Client: My target is a MazG nucleotide pyrophosphohydrolase domain-containing protein from Gammaproteobacteria, and the site is a patch of helices with neighbouring loops. My binder is a nanobody.

The target sequence is: MQKFGLDSLRSDKYSSLESEIVKEKATTLGRAGKRLQQAVDHYYANIDGAGETHRQSLINEVTDAVWALILQREFSGFCHQNLEWITEHYDVPPEAINRMGKQPHK

The starting nanobody is: DVQLVESGGGLVQPGGSLRLSCAASGDISSFNRTGWYRQAPGKQRELVATIMDNGRAYYADSVKGRFTISRDNAKNTVYLQMNSLRPEDTAVYYCNAVRYSRSGYLQYYWGQGTLVTVSS

Predicted structure:
């Protein structure tokens, strides 16, 4: 079901330069979304048997991918409710969301 | 409540430089990130640069290599150094801070803006 958002981001009305900018933003946004999906999938595939170091790595990668997608969405012009949108569209583990707040081990 | 106050805007020739400052009323290290947006007449507000609480900075493609964001926690201030300015950089620049809410959403705080005009 990979509905890549390229069609919604493209416009036939733009000049050649503007069309290339819109395409690059859509591609970059798609990569950030794929990173998050892969991190979530990796987390669920490995979390049950993980030692503490591996568990922290799995959680951190999901949290980092969430922030990256939020930032990429903002750079692409989506400036509101990005976290709500992400949690509606990805099965982000609660531990990764909780880690988004105060970040004492950074 | 958090207050953000920008300064340092002005009129500058193409190729020139400006440094914007944003003073915060609260502890700036308490935010997940701080940054700068800009809005040109007739355009939507766009993210220009942001710096995360871990110190990593991110930039819009249009300003990479020309703009540098930095943070001084002791002065509770965020800076945007703008070099090699172009007419298309003309905009009102807004300081912004973002905090993750326990209610599950991001809270955005905005300054009043400072005008940057790049013109011959």
């Amino acid at each position: 079901m990979q509905k890549f958002g390229l069609d919604s981001l493209r416009s036939d009305k733009y000049s050649s330069l503007e069309s290339e900018i819109v395409k690059e933003k859509a591609t970059t946004l798609g990569r950030a979304g794929k990173r998050l999906q892969q991190a979530v999938d990796h987390y669920y595939a490995n979390i049950d048997g993980a030692g503490e170091t591996h568990r922290q790595s799995l959680i951190n990668e999901v949290t980092d991918a969430v922030w990256a997608l939020i930032l990429q969405r903002e750079f692409s012009g989506f400036c509101h409710q990005n976290l709500e949108w992400i949690t509606e569209h990805y099965d982000v583990p609660p531990e990764a969301i909780n880690r988004m707040g105060k970040q004492p081990h950074k | 409540d958090v207050q953000l106050v920008e300064s340092g805007g002005g009129l500058v020739q193409p190729g020139g430089s400006l440094r914007l400052s944003c003073a915060a009323s609260g502890d700036i290290s308490s935010f997940n990130r701080t940054g700068w947006y800009r809005q040109a007449p007739g355009k939507q507000r766009e993210l220009v640069a942001t710096i995360m609480d871990n110190g990593r900075a991110y930039y819009a493609d249009s300003v990479k290599g020309r703009f540098t964001i930095s943070r001084d926690n002791a002065k509770n201030t965020v800076y945007l150094q703008m070099n090699s300015l172009r007419p298309e950089d003309t905009a009102v620049y807004y300081c912004n801070a973002v905090r993750y809410s326990r209610s599950g959403y991001l809270q955005y705080y905005w300054g009043q803006g400072t005008l940057v005009t790049v013109s011959s």

How do they fit together?

Consultant: Every structure and effect here comes from a model's prediction of the interface, not from measurement. The target offers hydrophobic side chains, including Trp67, Ile70, Leu71, Phe75, Leu83 and Met100, with the acidic Glu74 among them. The nanobody meets this surface with its three CDR loops and part of its framework.

Client: What does Asn32Tyr do in CDR1?

Consultant: Predicted binding is weaker than for the starting design. Asn32 rests against target Trp67 and hydrogen bonds to the backbone of target Met100, whereas the variant has no reliable placement. Tyrosine is probably too long to reproduce that bond in the same space.

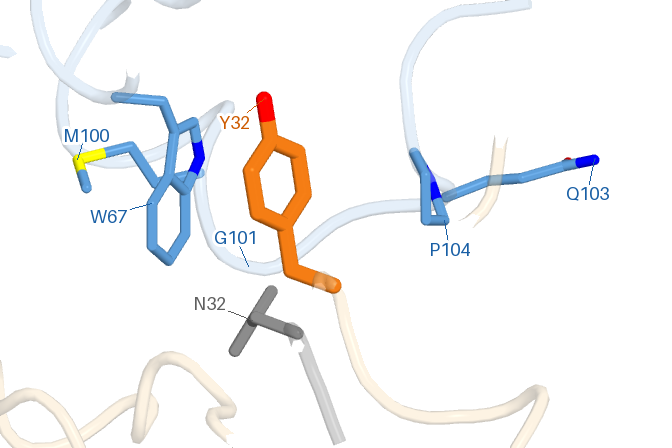
Asn32Tyr, with the old side chain in gray, the new one in orange and target residues, including Trp67 and Met100, in blue. These views use one predicted model apiece and draw its polar contacts as dashes; a bond that most other predictions lack is treated as absent in the text.

Client: What about Tyr100Asp together with Tyr105Ile, both in CDR3?

Consultant: Computed binding goes down sharply. Binder Tyr100 lies against target Leu83, Ile97, Met100 and Gly101, while binder Tyr105 only grazes Leu83. The variant's pose is uncertain. Burying a charged aspartate on that oily surface is a plausible cost, but the effects of the two mutations cannot be separated.

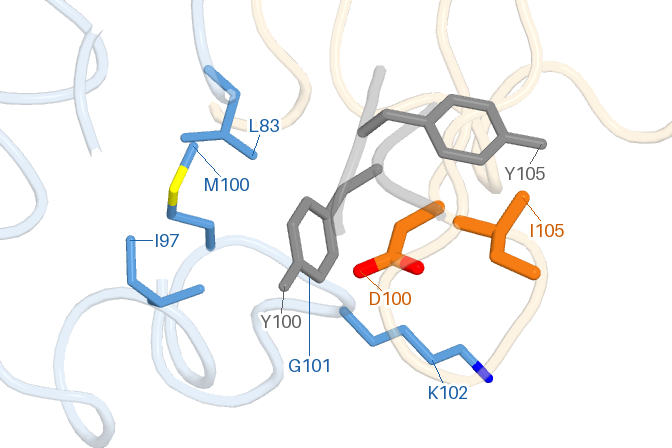
Tyr100Asp and Tyr105Ile laid onto the earlier pose, near target Leu83, Ile97 and Met100.

Client: And Arg33Ile in CDR1?

Consultant: It is expected to reduce affinity greatly. Arg33 forms a salt bridge with target Glu74 and leans on target Leu71. Isoleucine is hydrophobic but has neither the charge nor the reach, which may be why no dependable complex emerges.

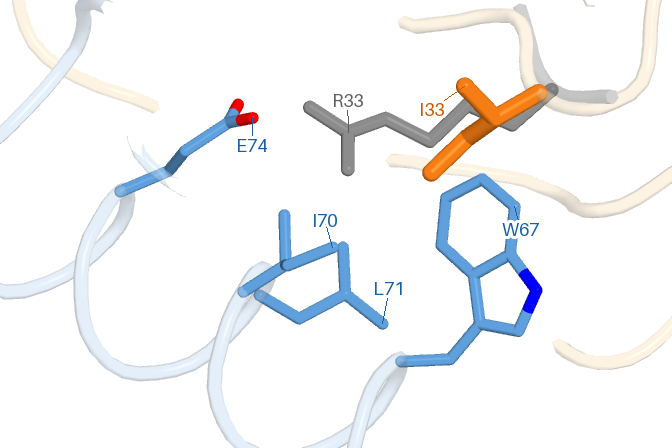
Arg33Ile laid onto the earlier pose, with target Trp67, Ile70, Leu71 and Glu74.

Client: How does Tyr108Phe in CDR3 fare?

Consultant: Predicted binding is much weaker. Tyr108 sits against target Glu74 and hydrogen bonds to it, and the variant cannot be placed with confidence. Only the hydroxyl is removed, which suggests that a wholly nonpolar side chain is a poor neighbour for this carboxylate.

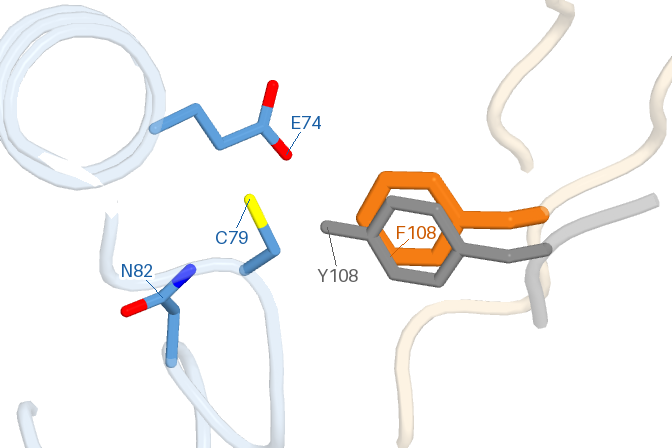
Tyr108Phe beside target Glu74, Cys79 and Asn82.

Client: What happens with Asn54Tyr in CDR2?

Consultant: Computed binding is about the same. Asn54 has no consistent partner, and the tyrosine reaches target Pro104. Aromatic rings often stack well on proline, but this added contact brings no evident gain, so the starting design remains the current lead.

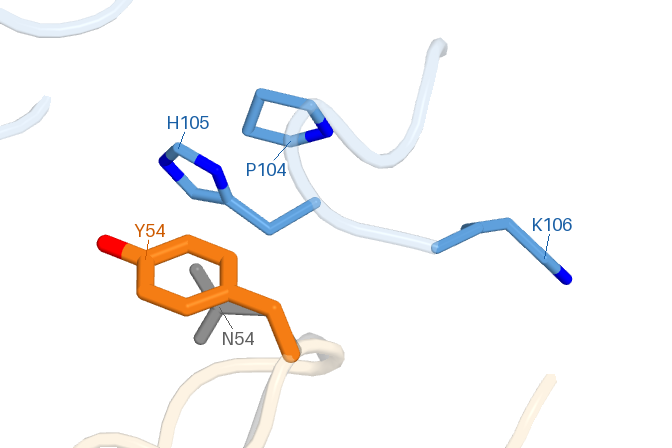
Asn54Tyr with target Pro104, His105 and Lys106.

Client: What if CDR1 carries Arg33Asp?

Consultant: That is predicted to diminish binding severely, and the pose becomes unreliable. The arginine that pairs with target Glu74 gives way to a short acid that would likely repel it. Since neutral isoleucine also does badly, losing the long, positive side chain is the simplest shared explanation.

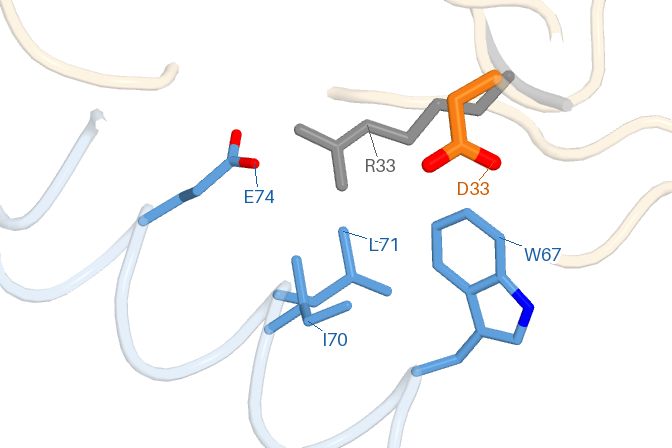
Arg33Asp laid onto the earlier pose, near target Leu71 and Glu74.

Client: And Tyr100Val in CDR3?

Consultant: It is expected to enhance affinity, and this variant becomes the current lead. Valine keeps the tyrosine's contacts with target Leu83, Met100 and Gly101, gives up Ile97 and picks up Trp67. Its backbone also hydrogen bonds to the backbone of target Lys102, and binder Leu106 now reaches target Leu83. A smaller side chain that is still hydrophobic may let the loop settle closer.

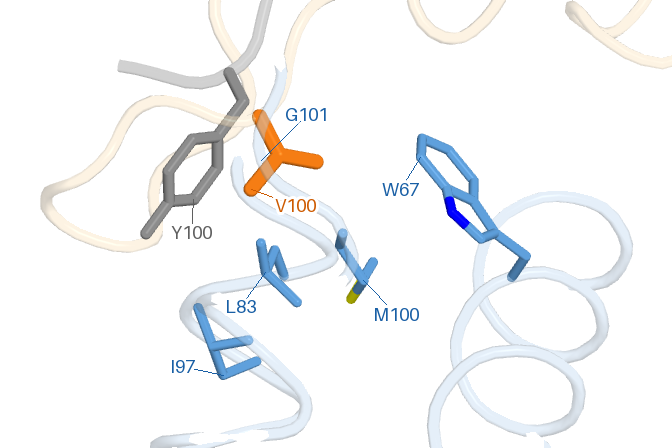
Tyr100Val among target Trp67, Leu83, Ile97, Met100 and Gly101.

Client: With Val100 in place, what does Tyr108Gln do?

Consultant: Predicted binding is essentially unchanged, so Tyr108 stays. Glutamine loses the tyrosine's contacts with target Glu74 and only brushes target Cys79. Binder Arg102 takes over from Val100 against target Gly101, and binder Leu106 leaves target Trp67 and Ile70. The hydrogen bond from position 108 therefore looks dispensable, at least in this background and with a polar replacement.

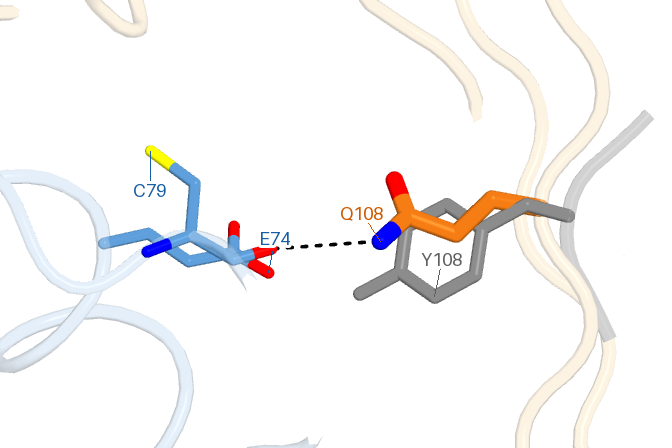
Tyr108Gln near target Glu74 and Cys79.

Client: How about Asp27Glu in CDR1?

Consultant: Computed binding holds about level, and the mutation is not kept. A glancing contact with target His105 becomes an equally faint one with target Lys106. Lengthening an acid at the edge of the interface seems to matter little.

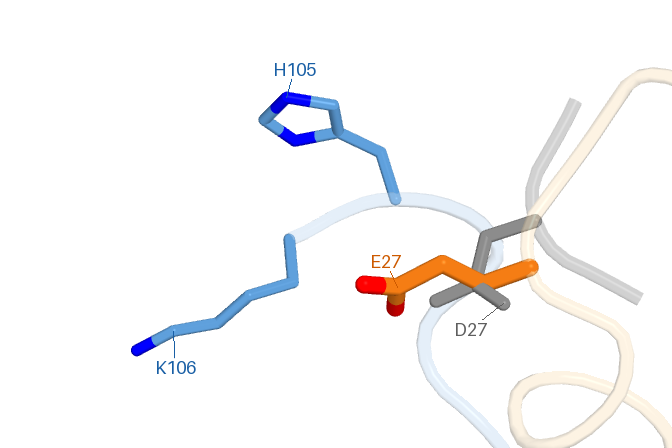
Asp27Glu with target His105 and Lys106.

Client: What does Tyr108Asn give?

Consultant: Expected affinity is much the same, and the current lead stands. Asparagine gives up target Glu74 without finding another steady partner, and binder Leu106 loses touch with target Trp67. The contacts do not explain why these losses cost so little, but again a polar amide is tolerated.

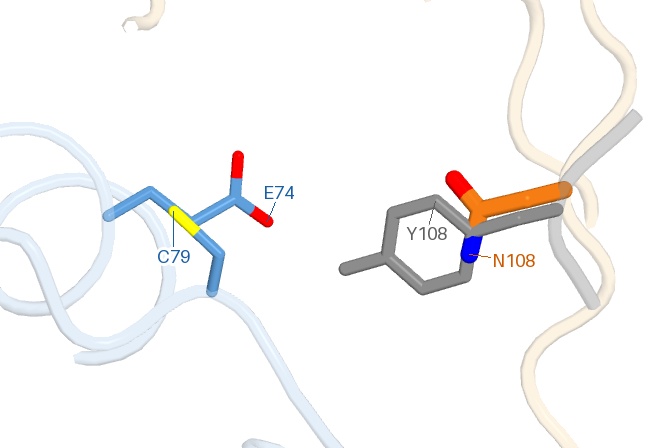
Tyr108Asn with target Glu74 and Cys79.

Client: And Leu106Lys in CDR3?

Consultant: Computed binding goes down steeply. In the current lead, Leu106 nestles against target Trp67, Ile70 and Leu83, while the lysine variant has no trustworthy pose. Its charged tip would probably have to shed water among hydrophobic groups that offer little compensation.

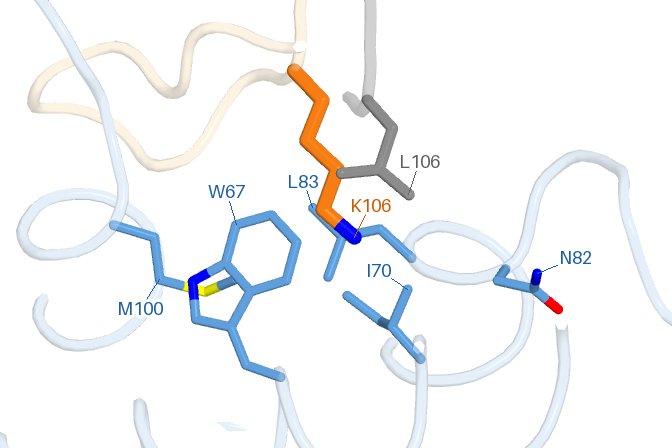
Leu106Lys laid onto the earlier pose, near target Trp67, Ile70 and Leu83.

Client: What is the effect of Tyr108Ile?

Consultant: It is predicted to diminish binding greatly, leaving the complex poorly defined. Isoleucine has no polar group to offer target Glu74 in place of the tyrosine's hydroxyl. Phenylalanine, in the starting background, also does badly, while glutamine and asparagine are tolerated, so polarity appears to matter more than size here.

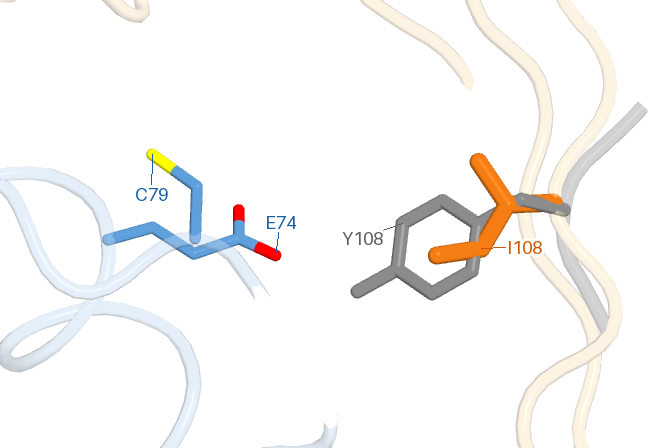
Tyr108Ile beside target Glu74 and Cys79.

Client: What about Ser30Pro in CDR1 combined with Tyr58His in CDR2?

Consultant: Predicted binding is far weaker. Binder Ser30 only skims target Lys102, whereas binder Tyr58 covers target Leu71 and Phe75. The variant's contacts are too uncertain to describe. The smaller, more polar histidine may cover that patch poorly, or proline may distort CDR1, and neither mutation can be singled out.

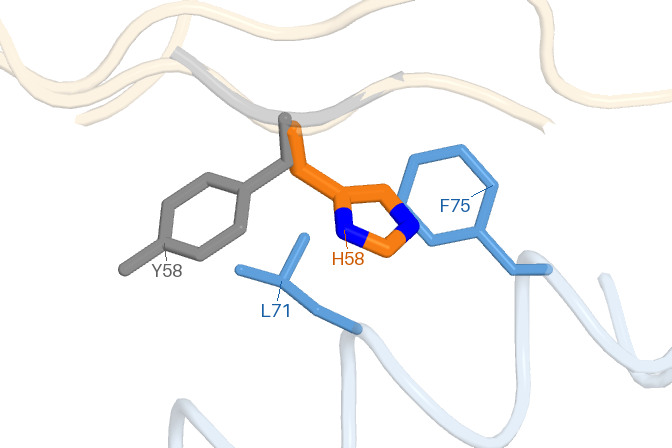
Tyr58His laid onto the earlier pose, with target Leu71 and Phe75.

Client: And Asp53Asn in CDR2 combined with Ser103Gly in CDR3?

Consultant: The pair is predicted to boost binding, and both join Val100 in the current lead. The pose shifts, and binder residue 53 trades a salt bridge with target Lys102 for contact with target Pro104. Binder residue 103 has no steady contact as either serine or glycine. Removing the charge may free CDR2 to reposition, and glycine may ease a turn in CDR3, but the gain can only be assigned to the pair.

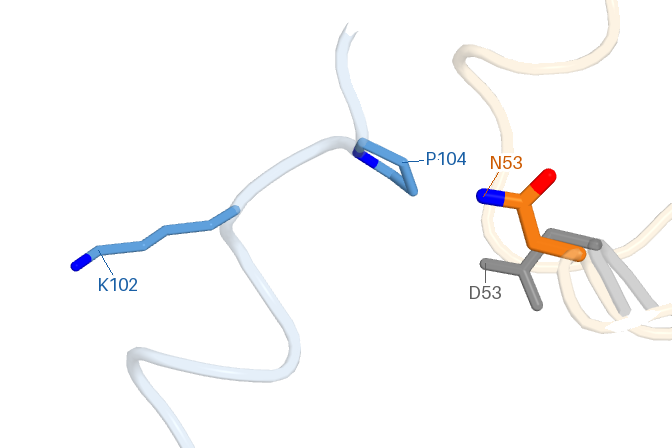
Asp53Asn with target Lys102 and Pro104.

Client: What does Ala57Lys in CDR2 do on that background?

Consultant: Computed binding hardly moves, so Ala57 is retained. Neither side chain engages the target consistently, and the added charge presumably stays in solvent.

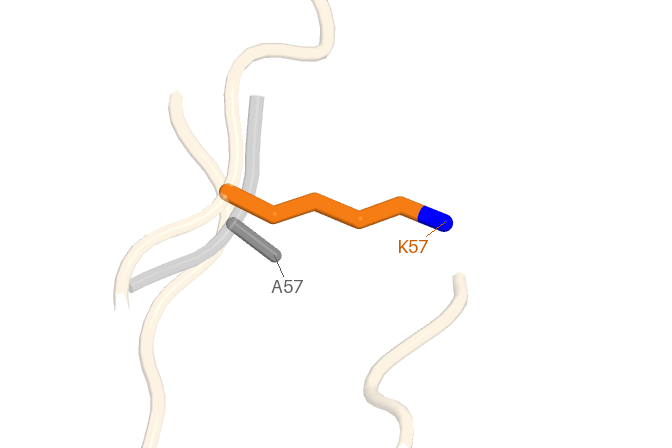
Ala57Lys, with no target residue close enough to be drawn.

Client: How does Gln107Pro in CDR3 fare?

Consultant: Predicted binding is stronger, and the mutation is kept. Neither glutamine nor proline makes a steady contact with the target, yet the pose shifts. Binder Tyr37 and Tyr108 now press against target Cys79, and the backbone of binder Leu106 hydrogen bonds to target Glu84. In exchange, Tyr37 loses its hydrogen bond to target Glu74, binder Arg33 leaves target Leu71, and binder Met52 leaves target Trp67. Proline restricts the backbone, so it may act by shaping the loop that presents its neighbours.

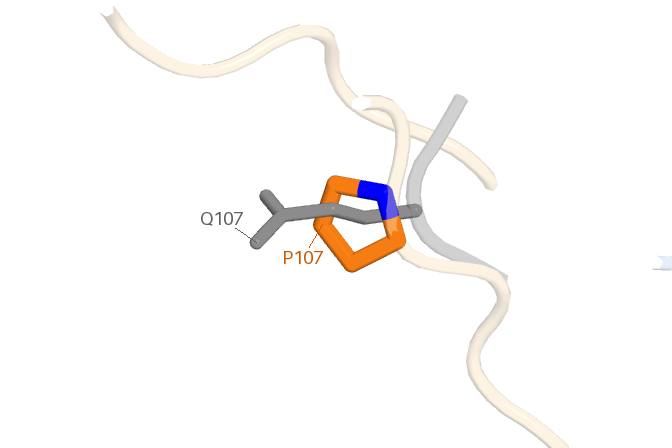
Gln107Pro, with the old binder laid onto the new pose and no target residue close enough to be drawn.

Client: Which design is best overall?

Consultant: The one carrying Asp53Asn, Tyr100Val, Ser103Gly and Gln107Pro. Its predicted binding is much stronger than the starting design's, although confidence in the modelled interface is only moderate.

Its sequence is: DVQLVESGGGLVQPGGSLRLSCAASGDISSFNRTGWYRQAPGKQRELVATIMNNGRAYYADSVKGRFTISRDNAKNTVYLQMNSLRPEDTAVYYCNAVRVSRGGYLPYYWGQGTLVTVSS

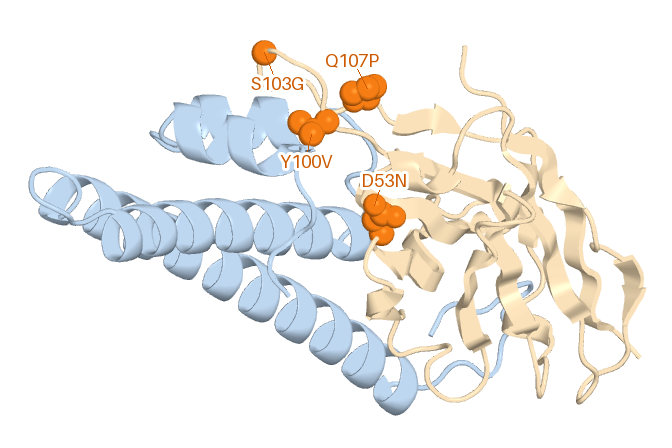
The whole final complex, with the target in pale blue, the binder in pale orange and side chains that differ from the start as orange spheres.

Client: So what does this target want from a binder?

Consultant: The predictions favor hydrophobic cover for its nonpolar surface. In the final model, binder Leu106 meets target Trp67, Ile70 and Leu83, and a compact Val100 meets target Met100. Binder Tyr58 lies over target Leu71 and Phe75, with framework Leu47 and Ala60 also against Phe75.

They also favor well-placed polar groups on the binder: a small Asn32 bonding to the target backbone, a positive Arg33 paired with target Glu74, and a polar residue at 108, where tyrosine ends up bonding to target Glu74 and Asn82. Loop positions without direct contacts deserve attention too, since Pro107 is favored, as is Gly103 in combination with Asn53.

They argue against a bulky ring at binder position 32, losing the arginine at 33, a charge at 106 and a purely nonpolar side chain at 108. Asp100 with Ile105, and Pro30 with His58, are also disfavored, though only as pairs.